This chapter section concerns a DUF5615 domain-containing protein from bacteria, a family whose name marks it as a domain of unknown function; the chain used here may be only one domain of the full protein. The binder is a nanobody, a single antibody domain that meets its target mainly through three loops, CDR1, CDR2 and CDR3. Every structure and every outcome below comes from computation; none has been measured.

Target sequence: MRLLIDECLPQRVKFLFAEAGHDCQTVREAGLSGKENGELLAAADNKFDVLLTIDNNIRHQQSLAGRKIAILIIRPLSSDLEDIRPHVPEALRALRTIQPGQFVEVGIVP

Starting nanobody sequence: QVQLQESGGGLVEAGGSLRLSCLGSGLTSSLYVTGWFRQAPGKEREFVASIYLVGGRTNYADSVKGRFTISRDNAKNTVYLQMSSLKPEDTAVYYCAGRTYDGAQVWGQGTQVTVSS

The predicted pose of the binder on its target:
Amino acid sequence: MRLLIDECLPQRVKFLFAEAGHDCQTVREAGLSGKENGELLAAADNKFDVLLTIDNNIRHQQSLAGRKIAILIIRPLSSDLEDIRPHVPEALRALRTIQPGQFVEVGIVP
Amino acid sequence: QVQLQESGGGLVEAGGSLRLSCLGSGLTSSLYVTGWFRQAPGKEREFVASIYLVGGRTNYADSVKGRFTISRDNAKNTVYLQMSSLKPEDTAVYYCAGRTYDGAQVWGQGTQVTVSS
């Protein structure tokens, strides 16, 4: 899938998903830096299949009605790479079944 | 399907120690993370500690660091929470919870811990 890696994630996260065969760009690499969530989703729609993020607020702020991009939210205990890495197998499984316009959450129950 | 059952709760004096157990049954290898959460009366449930299946990395809430230790015995399908230097503020119902690779959340029924001053 074409994955857009949100700015809140460590840059090395894209490597973990690229090893599984996904086409990954960070928001910075895609030229989308500094956009708020609504603008980011509008610009990314039809160019990427999934936005990967740890921003839990996005599902409360945004609607995906009528959009093809999906959002995968990882809920790690911190933004450190080593707190994200253990969730990657669940995230990769979620990517196999994620549908256009869907919010999907992976991670520890708070 | 996985089920979790807590045990080991009780009444303990401040400064004391207690060990909670979380016994897993069913397909326990599907749990990639198991943790402890607690809820005091009138408060929201809060994270206490977690342990990952692969690599065994642990995480702790700041309020319990240095006093609580999470560990796992894979042969017994059991996760432990060793609580030391207990304070009245640690009084709560403690829940064992886990998350599977398929994204399911599993919760135990909880065990009461009461710390008297």
């Amino acid at each position: 899938m074409r994955l857009l890696i949100d700015e809140c994630l460590p840059q090395r996260v894209k490597f973990l998903f690229a090893e599984a065969g996904h086409d990954c760009q960070t928001v910075r690499e895609a030229g989308l830096s500094g956009k708020e969530n609504g603008e980011l989703l509008a610009a990314a729609d039809n160019k990427f299949d999934v936005l990967l993020t740890i921003d839990n607020n996005i599902r409360h702020q945004q609607s995906l009605a009528g959009r093809k991009i999906a959002i995968l939210i990882i809920r790690p205990l911190s933004s450190d790479l080593e707190d994200i890495r253990p969730h990657v197998p669940e995230a990769l499984r979620a990517l196999r079944t994620i549908q256009p316009g869907q919010f999907v959450e992976v991670g520890i129950v708070p | 399907q996985v089920q979790l059952q807590e045990s080991g709760g009780g009444l303990v004096e401040a400064g004391g120690s207690l060990r909670l157990s979380c016994l897993g049954s069913g397909l326990t290898s599907s749990l990639y993370v198991t943790g402890w959460f607690r809820q005091a009366p009138g408060k929201e449930r809060e994270f206490v500690a977690s342990i990952y299946l692969v690599g065994g990395r642990t995480n702790y809430a700041d309020s319990v660091k240095g006093r609580f230790t999470i560990s796992r015995d894979n042969a017994k399908n059991t996760v432990y929470l060793q609580m030391s230097s207990l304070k009245p503020e640690d009084t709560a119902v403690y829940y064992c919870a886990g998350r599977t690779y398929d994204g399911a959340q599993v919760w135990g029924q909880g065990t009461q811990v009461t710390v008297s001053s």

Residues are numbered sequentially along each chain as shown, not by an antibody scheme.

The site on the target joins two surfaces. One is a helical stretch with acidic and basic side chains, E82, D83, H87, E90 and R93, interspersed with the prolines P86 and P89. The other is the C-terminal segment from V106 to P110, largely hydrophobic, with L77 in a nearby loop. In the starting design, Y32 (CDR1) and Y52 (CDR2) lie against the helix, R57 (CDR2) forms a salt bridge with D83, and R99 (CDR3) bridges the two surfaces. V33 (CDR1) and the framework residue F37 cover part of the C-terminal segment. Each variant below is compared with the working design, the best found up to that point.

### T28V + A104D + Q105Y

Effect on affinity, T28V + A104D + Q105Y: predicted to be strongly detrimental. The working design remains the starting one. In it, T28 (CDR1) and A104 (CDR3) have no steady contact with the target, and Q105 (CDR3) only grazes the target's V109. The variant yields no placement reliable enough to show what the new side chains do. The old contacts are too slight to explain so large a loss, and the three replacements cannot be separated.

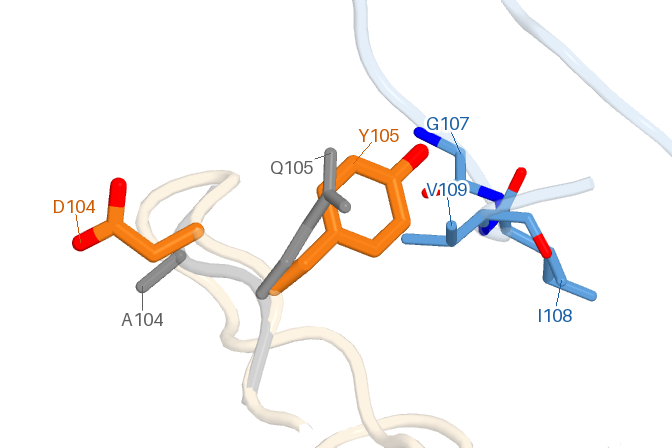
A104D and Q105Y near the target's G107, I108 and V109, with the old side chains in gray, the new ones in orange and the target in blue, laid onto the earlier pose. Here and below, any dashes link polar atoms that lie close in one sampled model; the text counts only contacts that most of the models share.

### V33T

Under the V33T variant, interaction with the target is predicted to be strongly disfavoured, and V33 stays. This CDR1 valine rests against the target's I108, one hydrophobic side chain on another. Threonine is close to valine in size but carries a polar hydroxyl, which probably suits this greasy contact less well. The variant has no trustworthy pose, so the fate of the contact itself is not visible.

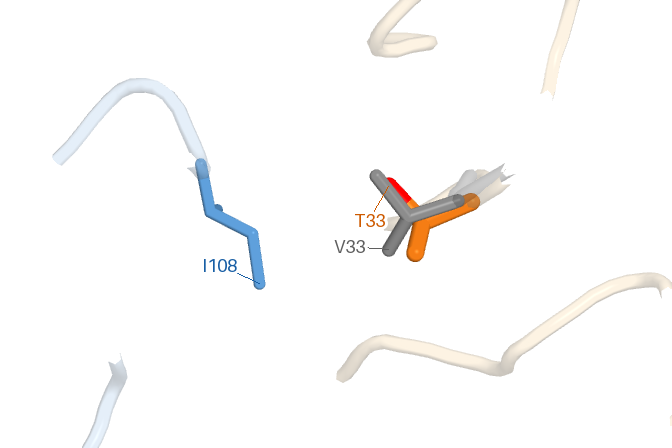
V33T beside the target's I108, laid onto the earlier pose.

### Y32F + R99Y + D102N

Y32F + R99Y + D102N, predicted call: much worse. None of the three is kept. In the working design, Y32 (CDR1) lies over P86, H87 and E90 and hydrogen-bonds to the last two. R99 (CDR3) forms a salt bridge with E90 and reaches the C-terminal segment, while D102 (CDR3) forms a salt bridge with R93. The replacements remove a hydroxyl and two charges, a plausible reason for the loss, although the variant has no dependable pose and the shares cannot be divided.

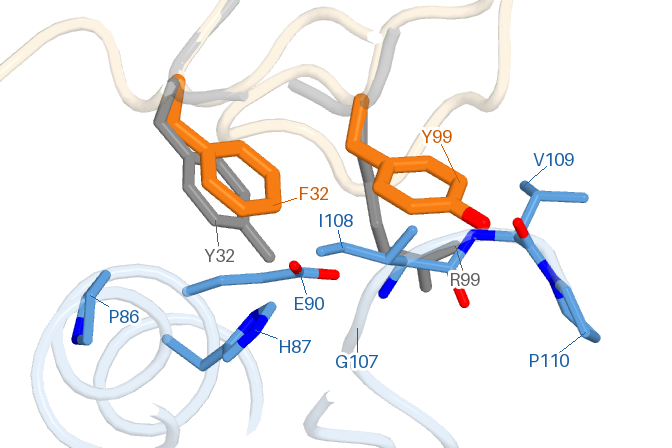
Y32F and R99Y against the target's P86, H87, E90 and the segment G107 to P110, laid onto the earlier pose.

### D102F

Effect on affinity, D102F: predicted to be strongly detrimental. D102 is retained. Near the end of CDR3, this aspartate pairs its negative charge with the target's R93. Phenylalanine is neutral and cannot form that salt bridge, but whether the missing charge accounts for the result is uncertain, because the modelled complex no longer settles into a reliable arrangement.

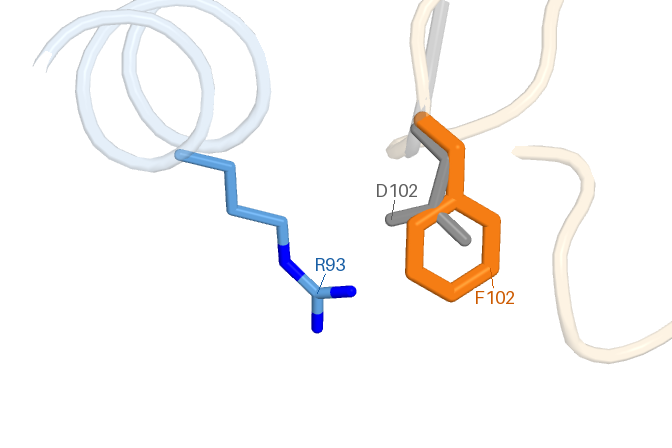
D102F facing the target's R93, laid onto the earlier pose.

### S50P + T100S + Y101F

Under the S50P + T100S + Y101F variant, interaction with the target is predicted to be strongly favoured, and all three replacements enter the working design. At position 50 (CDR2), serine grazes L77, whereas proline sits firmly against it. S100 (CDR3) keeps the slight contact with E90 that T100 had. F101 (CDR3) holds the tyrosine's contacts with P89 and R93 and adds E90. Elsewhere, N59 gains a hydrogen bond to D83 and Q105 now lies against I108, while D102 loses its salt bridge with R93. Added hydrophobic contact may contribute, but no single replacement can be given the credit.

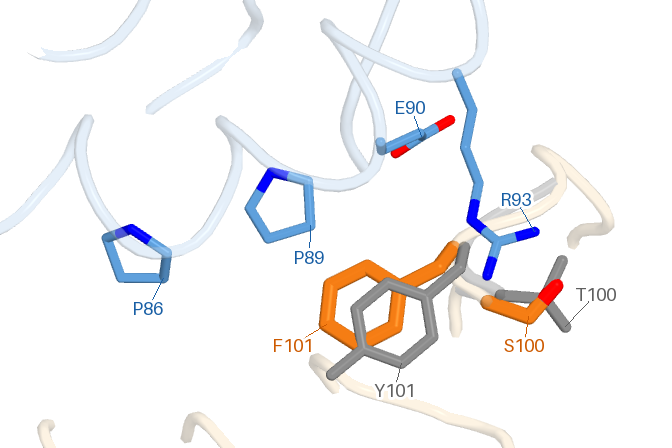
T100S and Y101F near the target's P86, P89, E90 and R93.

### Q105V

Q105V, predicted call: much worse. Q105 stays. In the new working design, this CDR3 glutamine rests on I108 and V109, and its side chain hydrogen-bonds to the backbone of V109. Valine keeps no steady contact with the target. It has no polar group to replace that hydrogen bond, which is the likeliest reason for the loss. N59 also loses its bond to D83, and a new contact between F47 (framework) and I108 does not make up the difference.

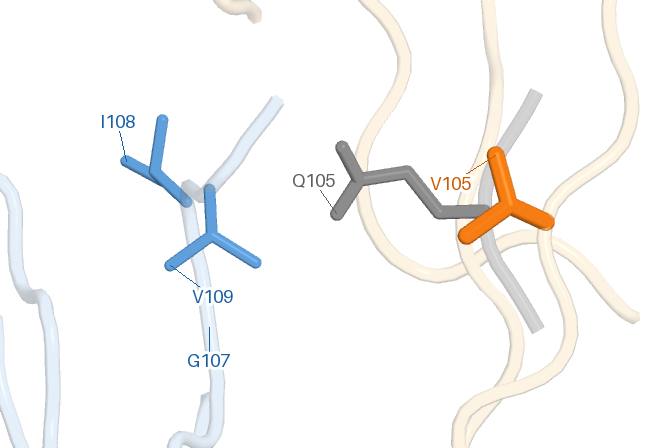
Q105V beside the target's G107, I108 and V109.

### Y32R

Effect on affinity, Y32R: predicted to be strongly detrimental. The tyrosine remains. Y32 lies against H87 and E90 and hydrogen-bonds to both. Arginine could in principle attract the acidic E90, yet it lacks the aromatic ring, and the model finds no convincing pose for it. The likely inference is that charge alone does not replace what tyrosine supplies here.

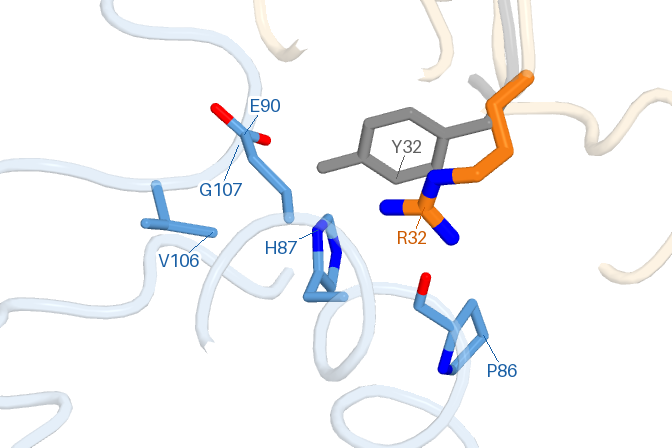
Y32R near the target's P86, H87, E90, V106 and G107, laid onto the earlier pose.

### V33L + S100R + D102W

Under the V33L + S100R + D102W variant, interaction with the target is predicted to be essentially unaffected, so the working design is not changed. L33 keeps V33's contact with I108 and adds L77; R100 touches E90 as lightly as serine did; W102 lies against R93, which D102 only grazes. Y52 also gains L77. Against this, F47 loses L77, F101 loses E90 and N59 loses its hydrogen bond to D83. Gains and losses may offset one another, though the separate effects are hidden.

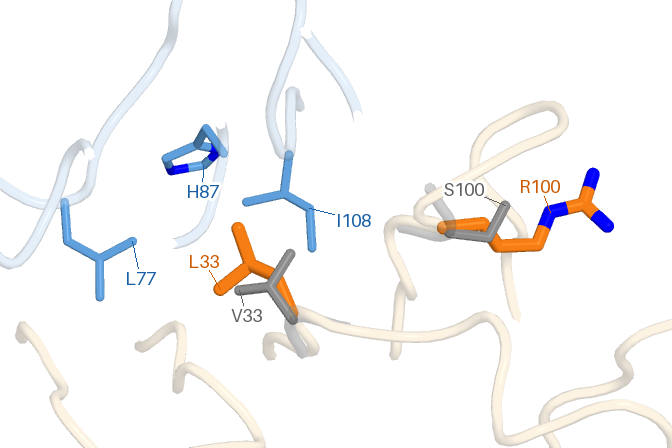
V33L and S100R near the target's L77, H87 and I108.

### S100T + F101L + Q105I

S100T + F101L + Q105I, predicted call: much worse. None is adopted. T100 keeps the faint contact with E90, and L101 keeps P89 and R93 but not E90. I105 only grazes V109, losing both the contact with I108 and the hydrogen bond to the backbone of V109. That last loss recalls Q105V and is the most plausible cause, since isoleucine is equally unable to form the bond. The combination does not prove it, and it leaves F101L unjudged.

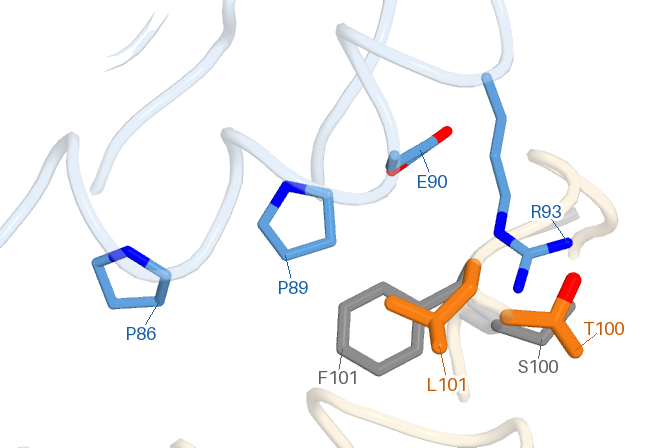
S100T and F101L near the target's P86, P89, E90 and R93.

### N59M + R99Y + F101Y

Effect on affinity, N59M + R99Y + F101Y: predicted to be strongly detrimental. The working design stands. M59 (CDR2) still covers L77 but loses the hydrogen bond to D83. Y99 touches G107, I108 and V109 and bonds to the backbone of V109, but gives up the salt bridge with E90. Y101 keeps only P89 of the three residues F101 meets. The lost charge pairing at 99 is a reasonable suspect, not an isolated one.

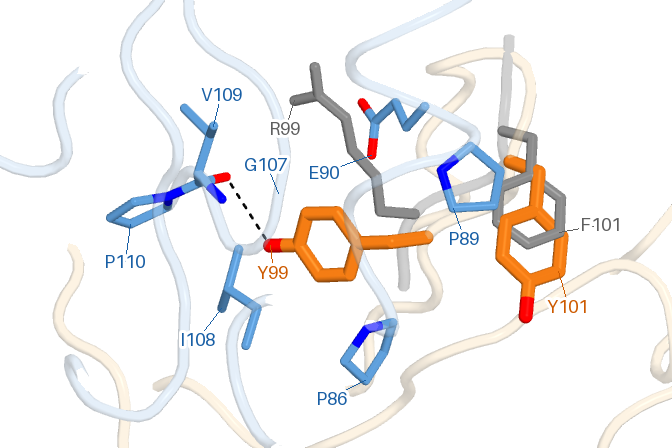
R99Y and F101Y against the target's P86, P89, E90 and the segment G107 to P110.

### Y32R + N59S + F101Y

Under the Y32R + N59S + F101Y variant, interaction with the target is predicted to be strongly disfavoured, and nothing is carried forward. The working design has Y32 on H87 and E90, N59 on L77 with a hydrogen bond to D83, and F101 on P89, E90 and R93. No credible pose shows what replaces these contacts. Y32R alone already gives a similarly poor prediction, so it may account for much of the result; the contributions of N59S and F101Y remain unknown.

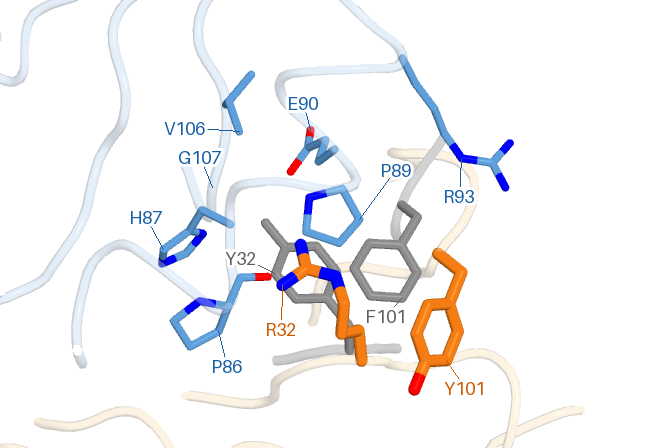
Y32R and F101Y near the target's P86, H87, P89, E90, R93, V106 and G107, laid onto the earlier pose.

### R99W

R99W, predicted call: much worse. R99 is kept. The arginine forms a salt bridge with E90, and its side chain hydrogen-bonds to the backbone of E105 and G107. Tryptophan still finds a place on the C-terminal segment, touching I108 and V109 and bonding to the backbone of G107 and V109. It is uncharged, however, and cannot pair with E90, probably the main cost. Y32 also loses its packing against E90.

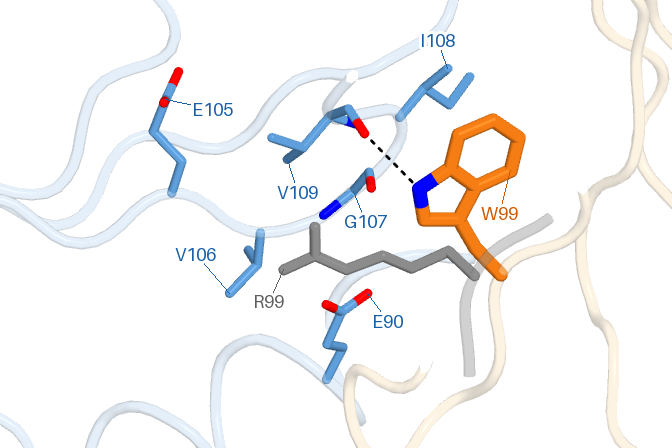
R99W near the target's E90 and the segment E105 to V109.

### D102Q

Effect on affinity, D102Q: none expected. The aspartate therefore stays by default. In the current working design, D102 merely grazes R93, and glutamine does the same. With no salt bridge left to lose, removing the charge plausibly costs little. This suggests that the poor prediction for D102F, made in the starting design, cannot be put down simply to a missing charge.

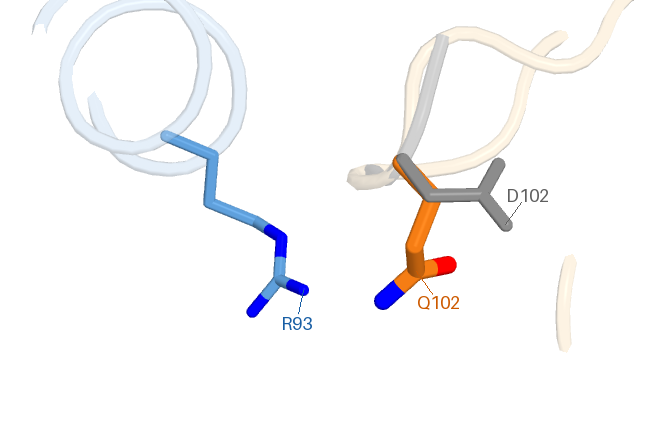
D102Q beside the target's R93.

### Y52I

Under the Y52I variant, interaction with the target is predicted to be strongly disfavoured. The CDR2 tyrosine is retained. Y52 lies against P86 and H87 and hydrogen-bonds to H87. Isoleucine is hydrophobic but has neither an aromatic ring nor a hydroxyl, so it cannot form that hydrogen bond, a likely source of the loss. No dependable pose remains to show its new surroundings.

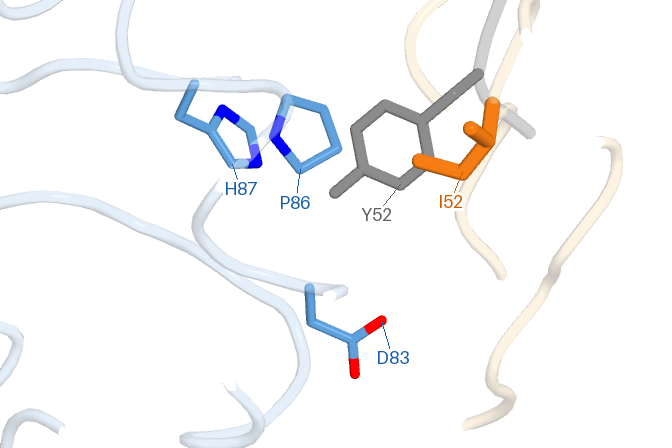
Y52I near the target's D83, P86 and H87, laid onto the earlier pose.

### R99T + G103L + Q105P

R99T + G103L + Q105P, predicted call: much worse. All three original residues remain. T99 has no charge to pair with E90, and P105 has no side-chain group to hydrogen-bond to the backbone of V109. Either loss could contribute, in keeping with R99W and Q105V tested singly. G103 (CDR3) only grazes E90, and the effect of leucine there cannot be told, as the variant lacks a reliable pose.

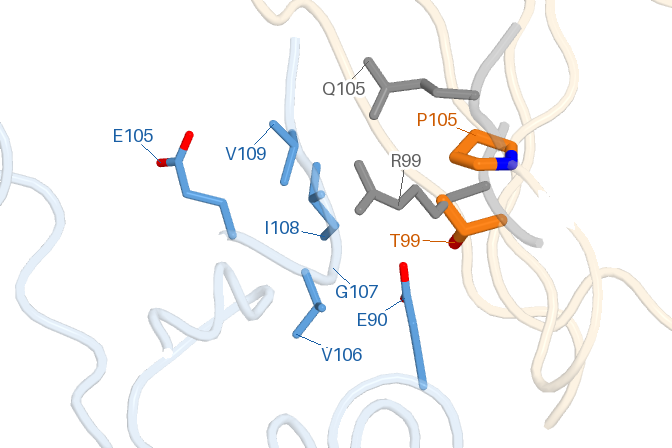
R99T and Q105P near the target's E90 and the segment E105 to V109.

### F101L

Effect on affinity, F101L: predicted to be beneficial. This replacement, tested alone, joins the working design. L101 meets the same three residues as F101: P89, E90 and R93. The new contacts arise elsewhere: R45 (framework) reaches P110, F47 reaches P76, and A97 (CDR3) reaches I108. The smaller leucine may let the nanobody settle more closely, though the contacts do not establish this. The result also suggests that F101L is not what spoils S100T + F101L + Q105I.

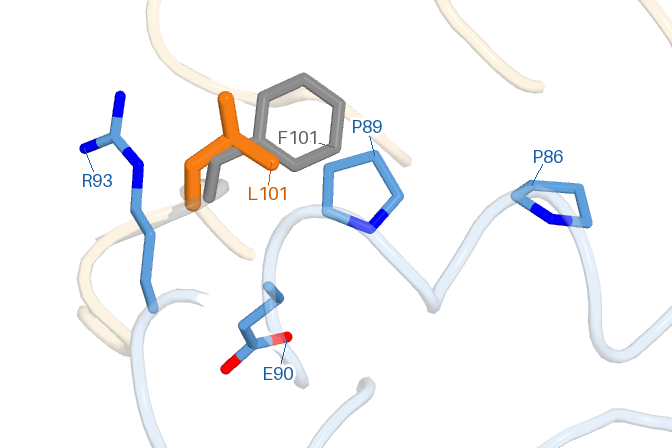
F101L near the target's P86, P89, E90 and R93.

### N59Y

Under the N59Y variant, interaction with the target is predicted to be disfavoured, plainly though not drastically. N59 stays. Asparagine rests on L77 and hydrogen-bonds to D83; tyrosine keeps L77 but loses the bond. F47 gives up P76 and L77, and R45 gives up P110, while F37 gains V109 and Y52 gains L77. The larger side chain probably disturbs its neighbours. The lost bond alone is a weak explanation, since V33L + S100R + D102W loses it without a predicted penalty.

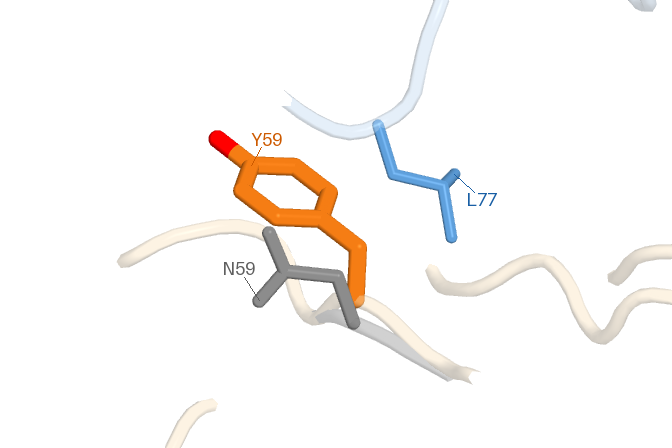
N59Y beside the target's L77, with the old binder laid onto the new pose.

### V33K + R57Y + G98S

V33K + R57Y + G98S, predicted call: much worse. None is carried forward. V33 rests on I108, where a charged lysine is a poor match for a hydrophobic neighbour. R57 forms a salt bridge with D83 and hydrogen-bonds to the backbone of E82; tyrosine cannot supply the positive charge. G98 (CDR3) only grazes I108. Any of the three may contribute, and no reliable pose helps to separate them.

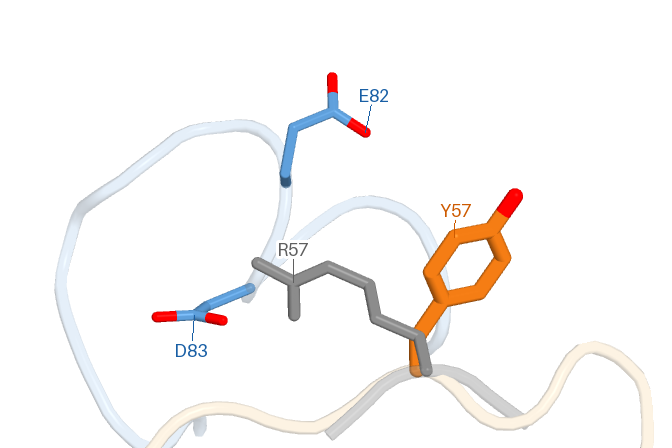
R57Y near the target's E82 and D83, laid onto the earlier pose.

### The resulting design and what the target asks for

The overall best is the working design after F101L. It differs from the start by S50P, T100S and Y101L, and is predicted to bind far better than the starting nanobody, with a confidently modelled interface.

Final nanobody sequence: QVQLQESGGGLVEAGGSLRLSCLGSGLTSSLYVTGWFRQAPGKEREFVAPIYLVGGRTNYADSVKGRFTISRDNAKNTVYLQMSSLKPEDTAVYYCAGRSLDGAQVWGQGTQVTVSS

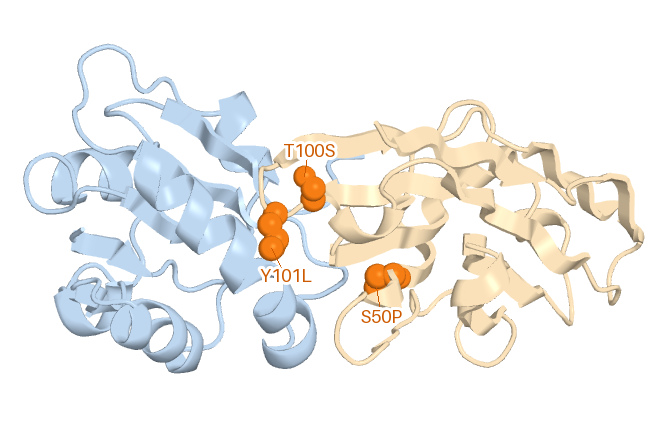
The whole final complex, with the target in pale blue, the nanobody in pale orange and the side chains that differ from the start as orange spheres.

The predictions favour a binder that answers both halves of the site. On the helix, positions 32 and 52 favour tyrosine, whose ring and hydroxyl serve the surface around H87; arginine at 32 and isoleucine at 52 each fare badly alone. Position 99 favours arginine, which pairs with E90 and also bonds to the backbone of E105 and G107. Tryptophan there fails alone, and tyrosine and threonine appear only in failing combinations. Position 57 probably wants a positive charge opposite D83, but its one replacement is tested alongside two others.

On the C-terminal segment, position 33 favours a hydrophobic side chain against I108. Valine serves, threonine does not, and leucine is tolerated in company. Position 105 favours glutamine, which can hydrogen-bond to the backbone of V109; valine loses that bond and fails alone. Framework residues F37, F47 and W107 add hydrophobic cover over this segment and its surroundings, though none of them is tested by replacement.

At position 101, leucine is preferred to phenylalanine, so an aromatic ring is not needed beside P89. Proline at 50 gains contact with L77, but its own share of the improvement is unknown. Asparagine at 59 is preferred to the bulkier tyrosine. Position 102 looks permissive in the improved design, where glutamine changes nothing, although phenylalanine fares badly in the starting one for reasons the contacts leave open.

What the predictions advise against is removing the charge at 99, placing polar or charged groups against I108, and exchanging the glutamine at 105 for a purely hydrophobic residue.